# Side-chain replacements in a nanobody modelled against a FeeM-domain protein

The target was an N-acyl amino acid synthase FeeM catalytic core domain-containing protein from Lentisphaerota.

Target sequence, possibly one domain of the protein: MDFNYMYRFIQTQDISHAGCAYRLRYHVYCDEKKWLDAGGYPEGEEMDAYDGHSVIFLALDPEGNAVGTIRLIVKDDMISLPIGLNFNTGKQHFDNACEISRMAVPRNYRRGNVAIGLMRILFRHVLAHGDELEHVYISVEDRFLLALNLLGFEFIPIGPPAFCCGDVLVPSMLRAAELEPSLQRNNRRFYEWLMEDPHVMAAGKDNLLHVYTRTGDRKLAWKNGGA

Starting nanobody (VHH), numbered sequentially along the chain: QVQLQESGGGLVQPGGSLRLSCAASGDISRFPVMGWYRQSPGKQRELVATINRGGATEHVYSVKGRFTISRENAKNAWYLQMNSLKPEDTGVYYCHALFRGRQSSWGQGTQVTVSS

A model of the two together, with the target as the first chain:
């Protein structure tokens, strides 16, 4: 598909933006992937208790249609993070913590750069709040974890893999203070891209995941929309 | 704006049962997410169970098979049936509602004590 569009990436600001995220999550998690039972969401919107403690990002096409979303749960005194509840994380301490979850990119947008653009705006938010967001958690399948680390992140497993959310996932953590140094050390080209304006991206560019993970002979396809 | 009030807590022996109730001042048929949290002594408040508008439920691993969340739209109430109670279930239990605009309402809490 060869489009000459500009995608936009925003943090949700109001109930209309939040609704777009809930409908995208329903479409991907309930209707397409069937990771969640669609019968539990009769209004076609997937929302859970963690949304009240989260920063949510959207990807928009040039016509303003929502084409992707990702969620960052920010731990406060009122919740424990899902990763600590769903995995054996041992002696993990969850102070000043956040958790990446609920990436939803519809099938028609999965071969492009919507997912990596959502990751960019999310990590730029982490960098902007580094004094408050010291530990970034994610639980993902092995191949997605490999893709993140091939981009230059240094996510470290913090417990054994376990079945969760429709797949076997690896609970992992990254220290926010190491985010910039690790990217600068491991993949300076990707770091420089990450530091560009996170709110716009030209559609139809080469698949940036493949571009930035071609260090040496390795190649990883971006298949599932992640998280 | 929406007011929530818990009831049904108390002292119970290990292996016993309690049923918590949350009464809401609004029409719960419109609430996207309703839930129960608990706070054990010296610990953070933690999610226990949720029920959404469509009736789908989620329970944390430590209570699966023992606790059941349910709701009754006609009474504007939801419940937590707690069976096979353990000392580790001791804590203050809070009902919670999350609205589509991501606002929360919390109850004031009810004490559950599981002790010989």

All structures and binding effects were predicted from computer-generated interfaces, and none was measured.

Variant 1. With S104->H in place in the binder's CDR3, the target was predicted to be engaged less well than by the parent sequence. S104 had no consistent contact with the target. The larger histidine reached target G52 and H53, resting against both and forming a hydrogen bond to the G52 backbone. These added contacts did not explain the decline. The starting design remained the parent sequence.

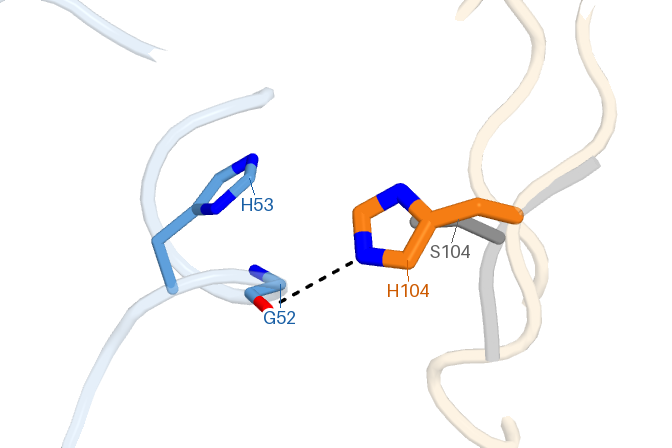
S104->H beside target G52 and H53, with the old side chain in gray, the new one in orange and the target residues in blue. Dashes in these pictures mark polar contacts in a single prediction; the description keeps to bonds found in a majority of the models.

Variant 2. Relative to the parent sequence, V33->L in CDR1 was predicted to bind far worse. V33 had sat against three consecutive target loop residues, M47, D48 and A49, whereas the leucine variant could not be placed reliably on the target. Leucine is also hydrophobic, but it is longer and branches farther from the backbone, so the loss suggested a closely fitted site with little spare room. Valine was kept.

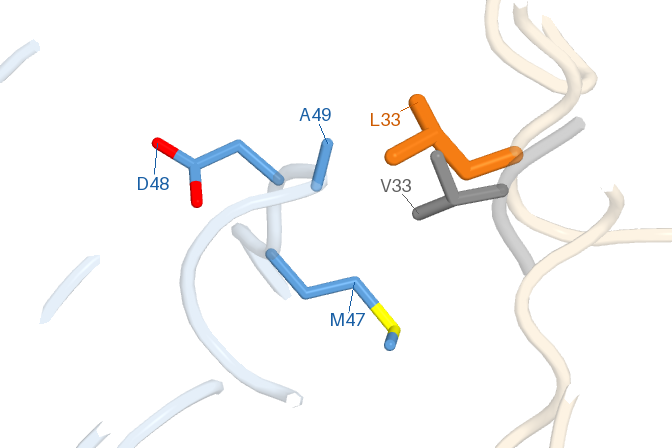
V33->L with target M47, D48 and A49.

Variant 3. L98->S + R100->K, both in CDR3, yielded a binder expected to grip the target far less firmly than the parent sequence. L98 had lain against target M47, A49, D51 and G52. R100 had touched target I15 and formed a salt bridge with E45, while sitting near the target's similarly charged R23. The variant had no dependable bound structure. Serine gave up most of a hydrophobic side chain, and lysine kept the charge but lost the guanidinium group. Either could have been responsible, and both were discarded.

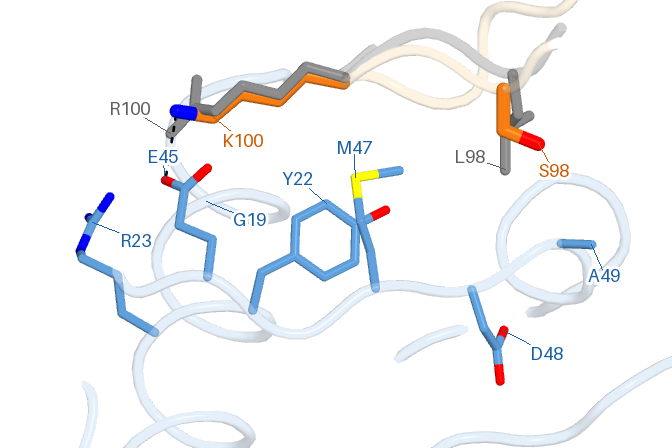
L98->S + R100->K among target residues including R23, E45, M47 and A49.

Variant 4. With R100->Q in place, modelled engagement of the target was far poorer than with the parent sequence. No clear binding arrangement emerged. Neutral glutamine would have eased any repulsion from target R23, but it could not replace the salt bridge to target E45. The attraction to E45, perhaps together with the reach of arginine, seemed to outweigh the cost of the neighbouring positive charge. R100 stayed.

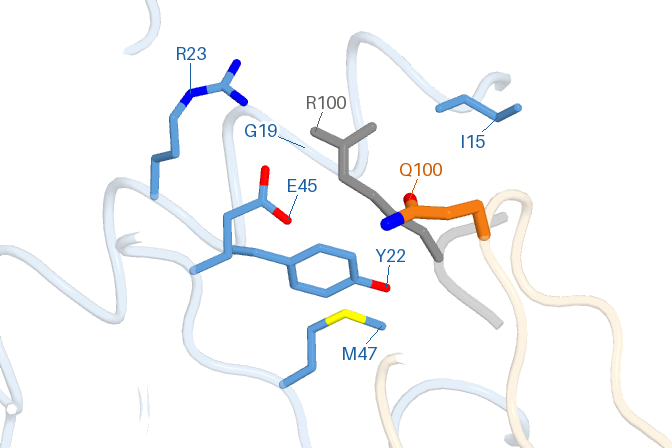
R100->Q with target I15, G19, Y22, R23, E45 and M47.

Variant 5. Relative to the parent sequence, T50->I in CDR2 gave much weaker predicted binding. T50 had only grazed target A49, yet the isoleucine variant's position on the target was uncertain. So faint a contact did not account for the size of the loss. The extra bulk or the missing hydroxyl may have disturbed the binder's surface next to the target loop. The replacement was dropped.

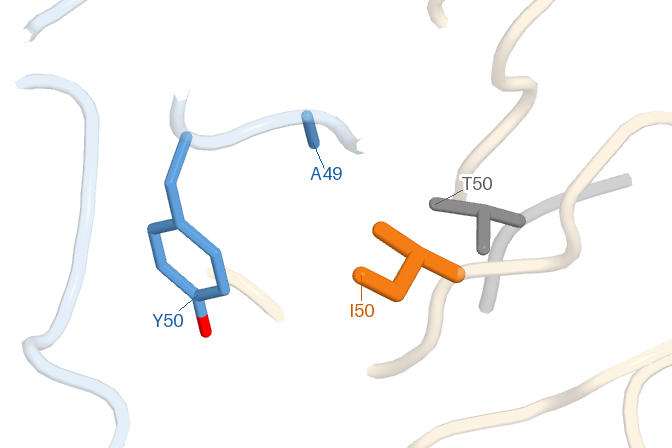
T50->I near target A49 and Y50.

Variant 6. N52->E in CDR2 produced a binder with a much looser computed grip than the parent sequence. N52 had rested on target G40 and hydrogen-bonded to its backbone, and no trustworthy complex was obtained with glutamate. The asparagine amide can donate a hydrogen bond, which the longer, negatively charged glutamate side chain cannot. That loss, or the added charge near an acidic target loop, may have explained the result. N52 was retained.

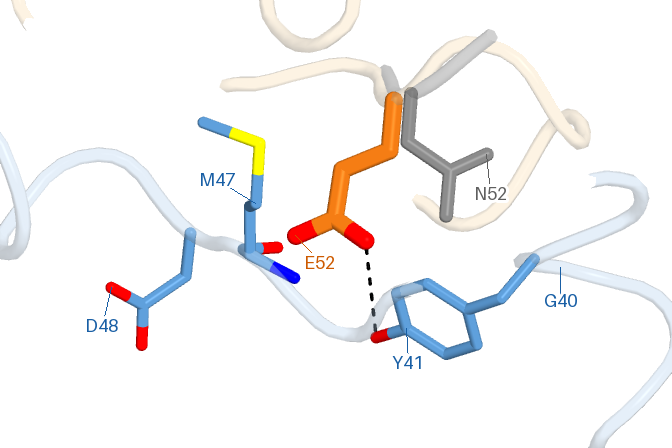
N52->E with target G40, Y41, M47 and D48.

Variant 7. With F99->T + S104->H in place in CDR3, the target was predicted to be engaged better than by the parent sequence. T99, like F99 before it, only brushed target M47. H104 again lay against target G52 and H53 and hydrogen-bonded to the G52 backbone. Because S104->H alone had been unfavorable in variant 1, F99->T evidently helped when the histidine was present, although its contacts did not show why. Removing the bulky ring may have let CDR3 settle more comfortably. F99->T was not examined on its own, and the two replacements went forward together in the new parent sequence.

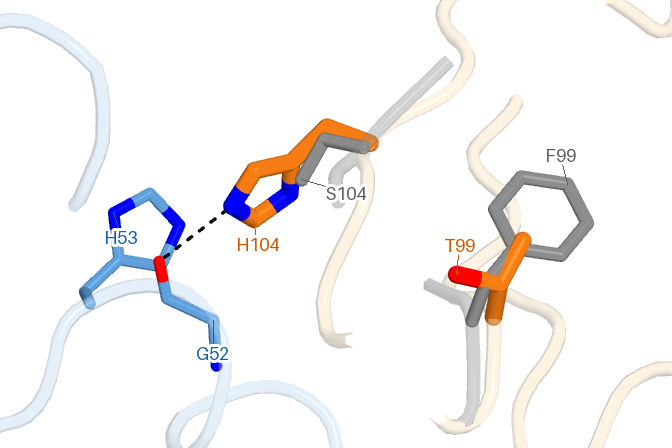
F99->T + S104->H with target G52 and H53.

Variant 8. Relative to the new parent sequence, G54->D in CDR2 was expected to bind far worse. G54 had shared a main-chain hydrogen bond with target G40, and the aspartate variant had no well-defined placement. Glycine allows close approach and backbone angles that other residues adopt with difficulty. Aspartate may have strained the loop, or its charge may have been repelled by target E43 and E45. Glycine was kept.

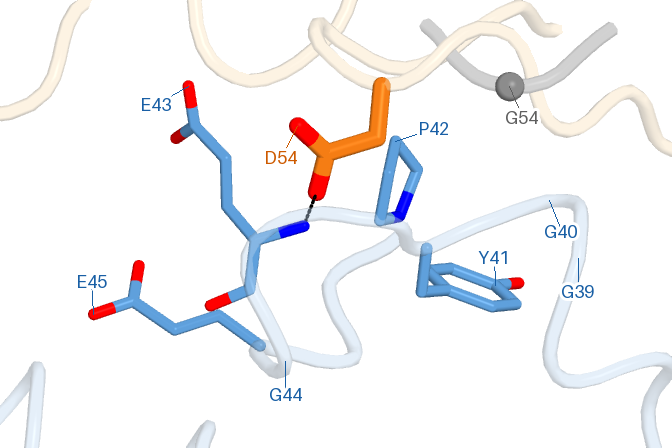
G54->D alongside the target stretch from G39 to E45.

Variant 9. A56->Q + R102->M yielded a binder predicted to hold the target far less firmly than the parent sequence. A56 in CDR2 had made only marginal contact with target G40. R102 in CDR3 had leaned on target D51 and hydrogen-bonded to the backbone at D51 and S54. The variant's complex was too uncertain to read contacts from. The methionine side chain could not supply those hydrogen bonds, but glutamine might also have crowded G40, and the two effects were not separated. Neither replacement was carried forward.

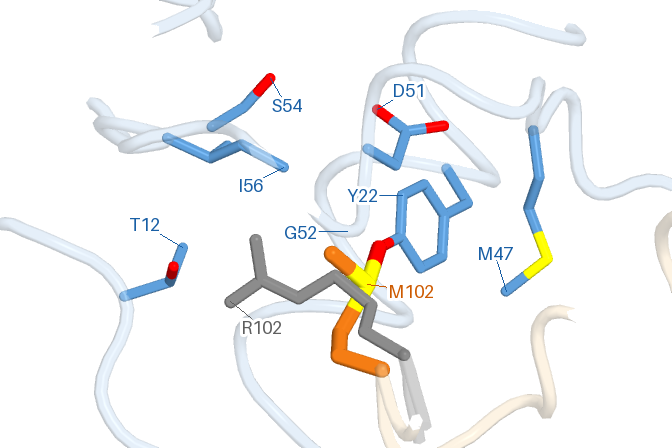
R102->M among target residues including D51, G52 and S54.

Variant 10. With T99->R in place in CDR3, computed engagement fell far below that of the parent sequence. T99 had scarcely reached target M47, and the arginine variant could not be positioned with confidence, so direct contacts offered no explanation. Both phenylalanine and arginine had now fared worse than threonine in the presence of H104. This suggested that a small residue at position 99 suited the shape of the loop, and T99 stayed.

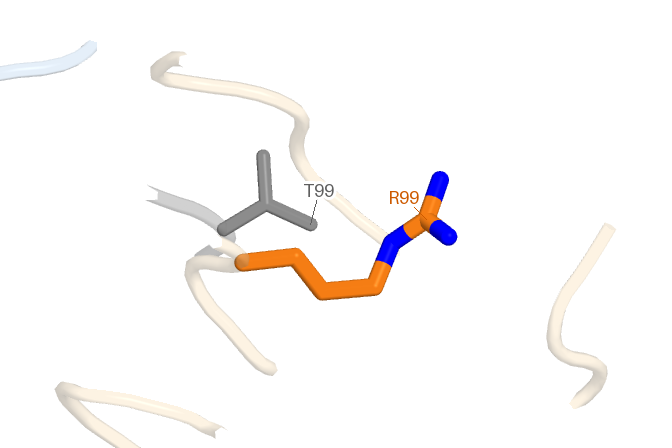
T99->R, with no target residue near enough to be drawn.

Variant 11. Relative to the parent sequence, L98->S alone was predicted to bind much more weakly. In this parent, L98 had covered target M47, A49 and G52, while serine left the complex without a reliable arrangement. A small polar side chain probably could not replace the nonpolar surface that leucine offered to M47 and A49. The same loss might have been enough to explain variant 3, which left the effect of lysine at position 100 unresolved. Leucine was retained.

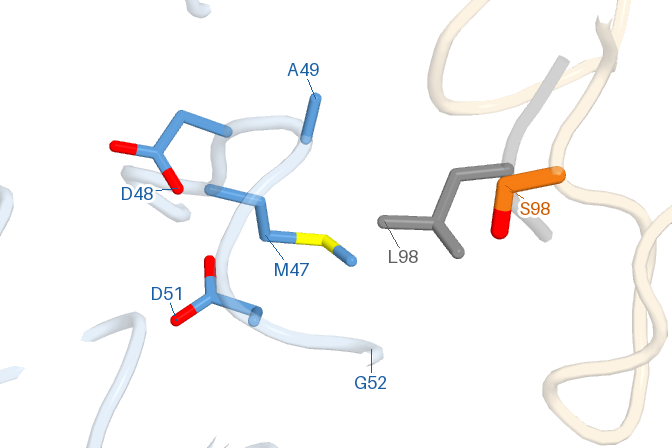
L98->S with target M47, D48, A49, D51 and G52.

Variant 12. R53->E in CDR2 gave a binder whose modelled grip was less firm than that of the parent sequence. R53 had rested against target E43, but the new glutamate hardly met it, as might be expected of two negative side chains. Elsewhere, binder R100 no longer sat close to target R23, though any relief of that repulsion did not make up the difference. The charge reversal opposite E43 was the likeliest cause, and R53 was kept.

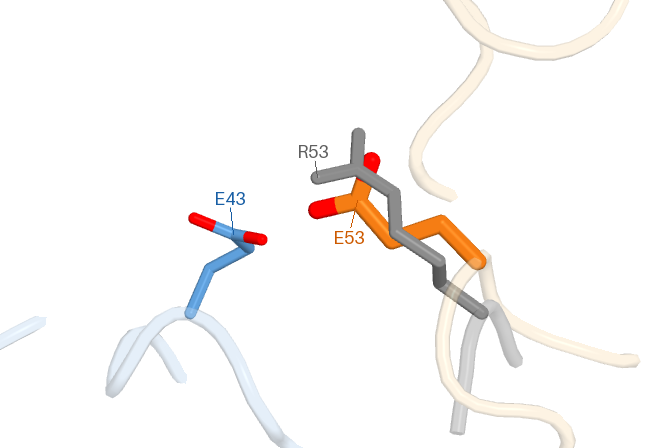
R53->E opposite target E43.

Variant 13. With L98->F in place, the target was expected to be engaged far less well than by the parent sequence. No credible bound structure showed whether the ring could take over the contacts of leucine with target M47, A49 and G52. Hydrophobicity alone was apparently insufficient. Since both the smaller serine and the larger phenylalanine brought large losses, the site seemed to need the size and branched shape of leucine. The parent sequence was unchanged.

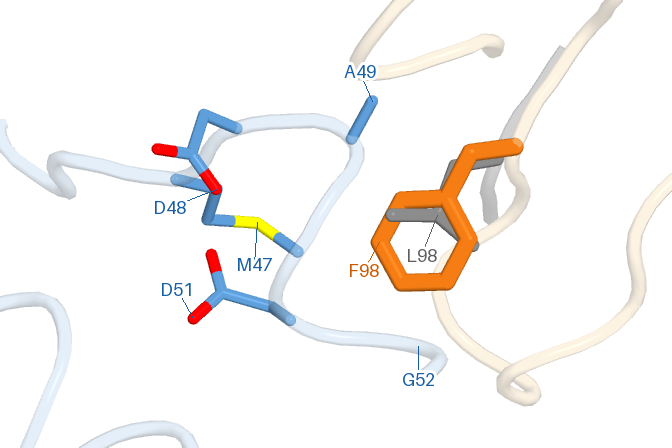
L98->F beside target M47, D48, A49, D51 and G52.

Variant 14. Relative to the parent sequence, P32->A in CDR1 was predicted to bind better. Alanine sat against target M47, as proline had, and the contacts that changed were in CDR2. There, binder A56 came to rest on target G40, while binder G54 lost its main-chain hydrogen bond to the same residue. Removing the proline ring may have freed the CDR1 backbone and allowed a small reseating of the nanobody. P32->A was carried into the parent sequence.

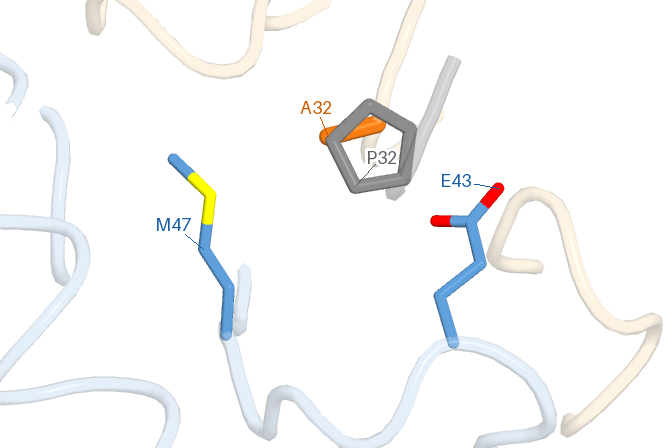
P32->A with target E43 and M47.

Variant 15. R100->P yielded a binder computed to grip the target far less firmly than the parent sequence. R100 had still formed its salt bridge with target E45, close to target R23, and the proline variant had no convincing placement. Proline removed the charge and may also have distorted CDR3. As with glutamine in variant 4, the result was consistent with a need for the E45 salt bridge. The replacement was discarded.

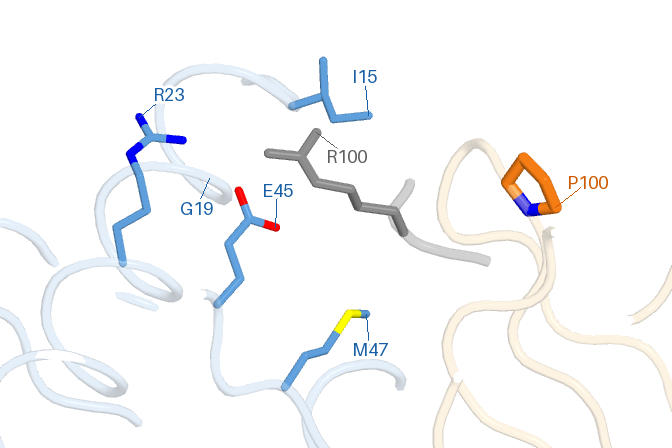
R100->P laid onto the pose of the parent sequence, with target I15, G19, R23, E45 and M47.

The best design overall was variant 14, which carried P32->A + F99->T + S104->H. It was predicted to bind far better than the starting nanobody, and its interface was modelled with confidence.

Final sequence: QVQLQESGGGLVQPGGSLRLSCAASGDISRFAVMGWYRQSPGKQRELVATINRGGATEHVYSVKGRFTISRENAKNAWYLQMNSLKPEDTGVYYCHALTRGRQHSWGQGTQVTVSS

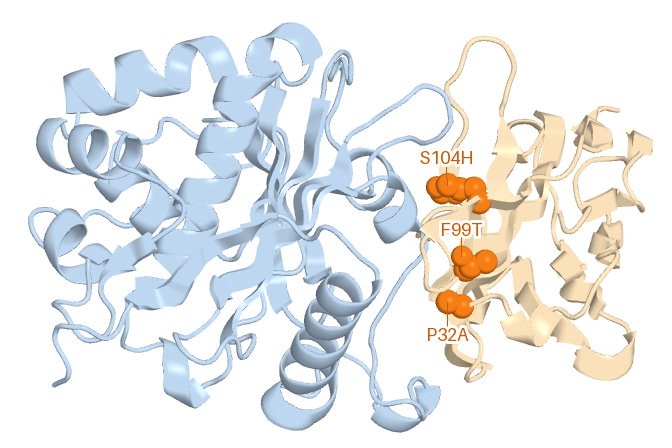
The whole final complex, with the target in pale blue, the binder in pale orange and the side chains that differ from the start as orange spheres.

The predictions favored a binder closely fitted to the target stretch from G40 to S54. Medium-sized aliphatic side chains, binder V33 and L98, covered the region around target M47 and A49. Binder R53 and R100 supplied positive partners for target E43 and E45. Binder N52, R102 and H104 hydrogen-bonded to the target backbone, although the histidine was part of an improvement only alongside T99. Framework residues, including Y37, R45, L47 and W106, extended the interface to target Y50 and the M78 to S80 loop, but were never varied.

The predictions also favored small residues around these contacts: alanine at binder position 32, threonine at 50 and 99, and glycine at 54. They disfavored extra bulk at 33, 50, 98 or 99, a small polar residue at 98, the uncharged residues tried at 100, and acidic replacements at 52, 53 or 54, where CDR2 faced an already acidic part of the target.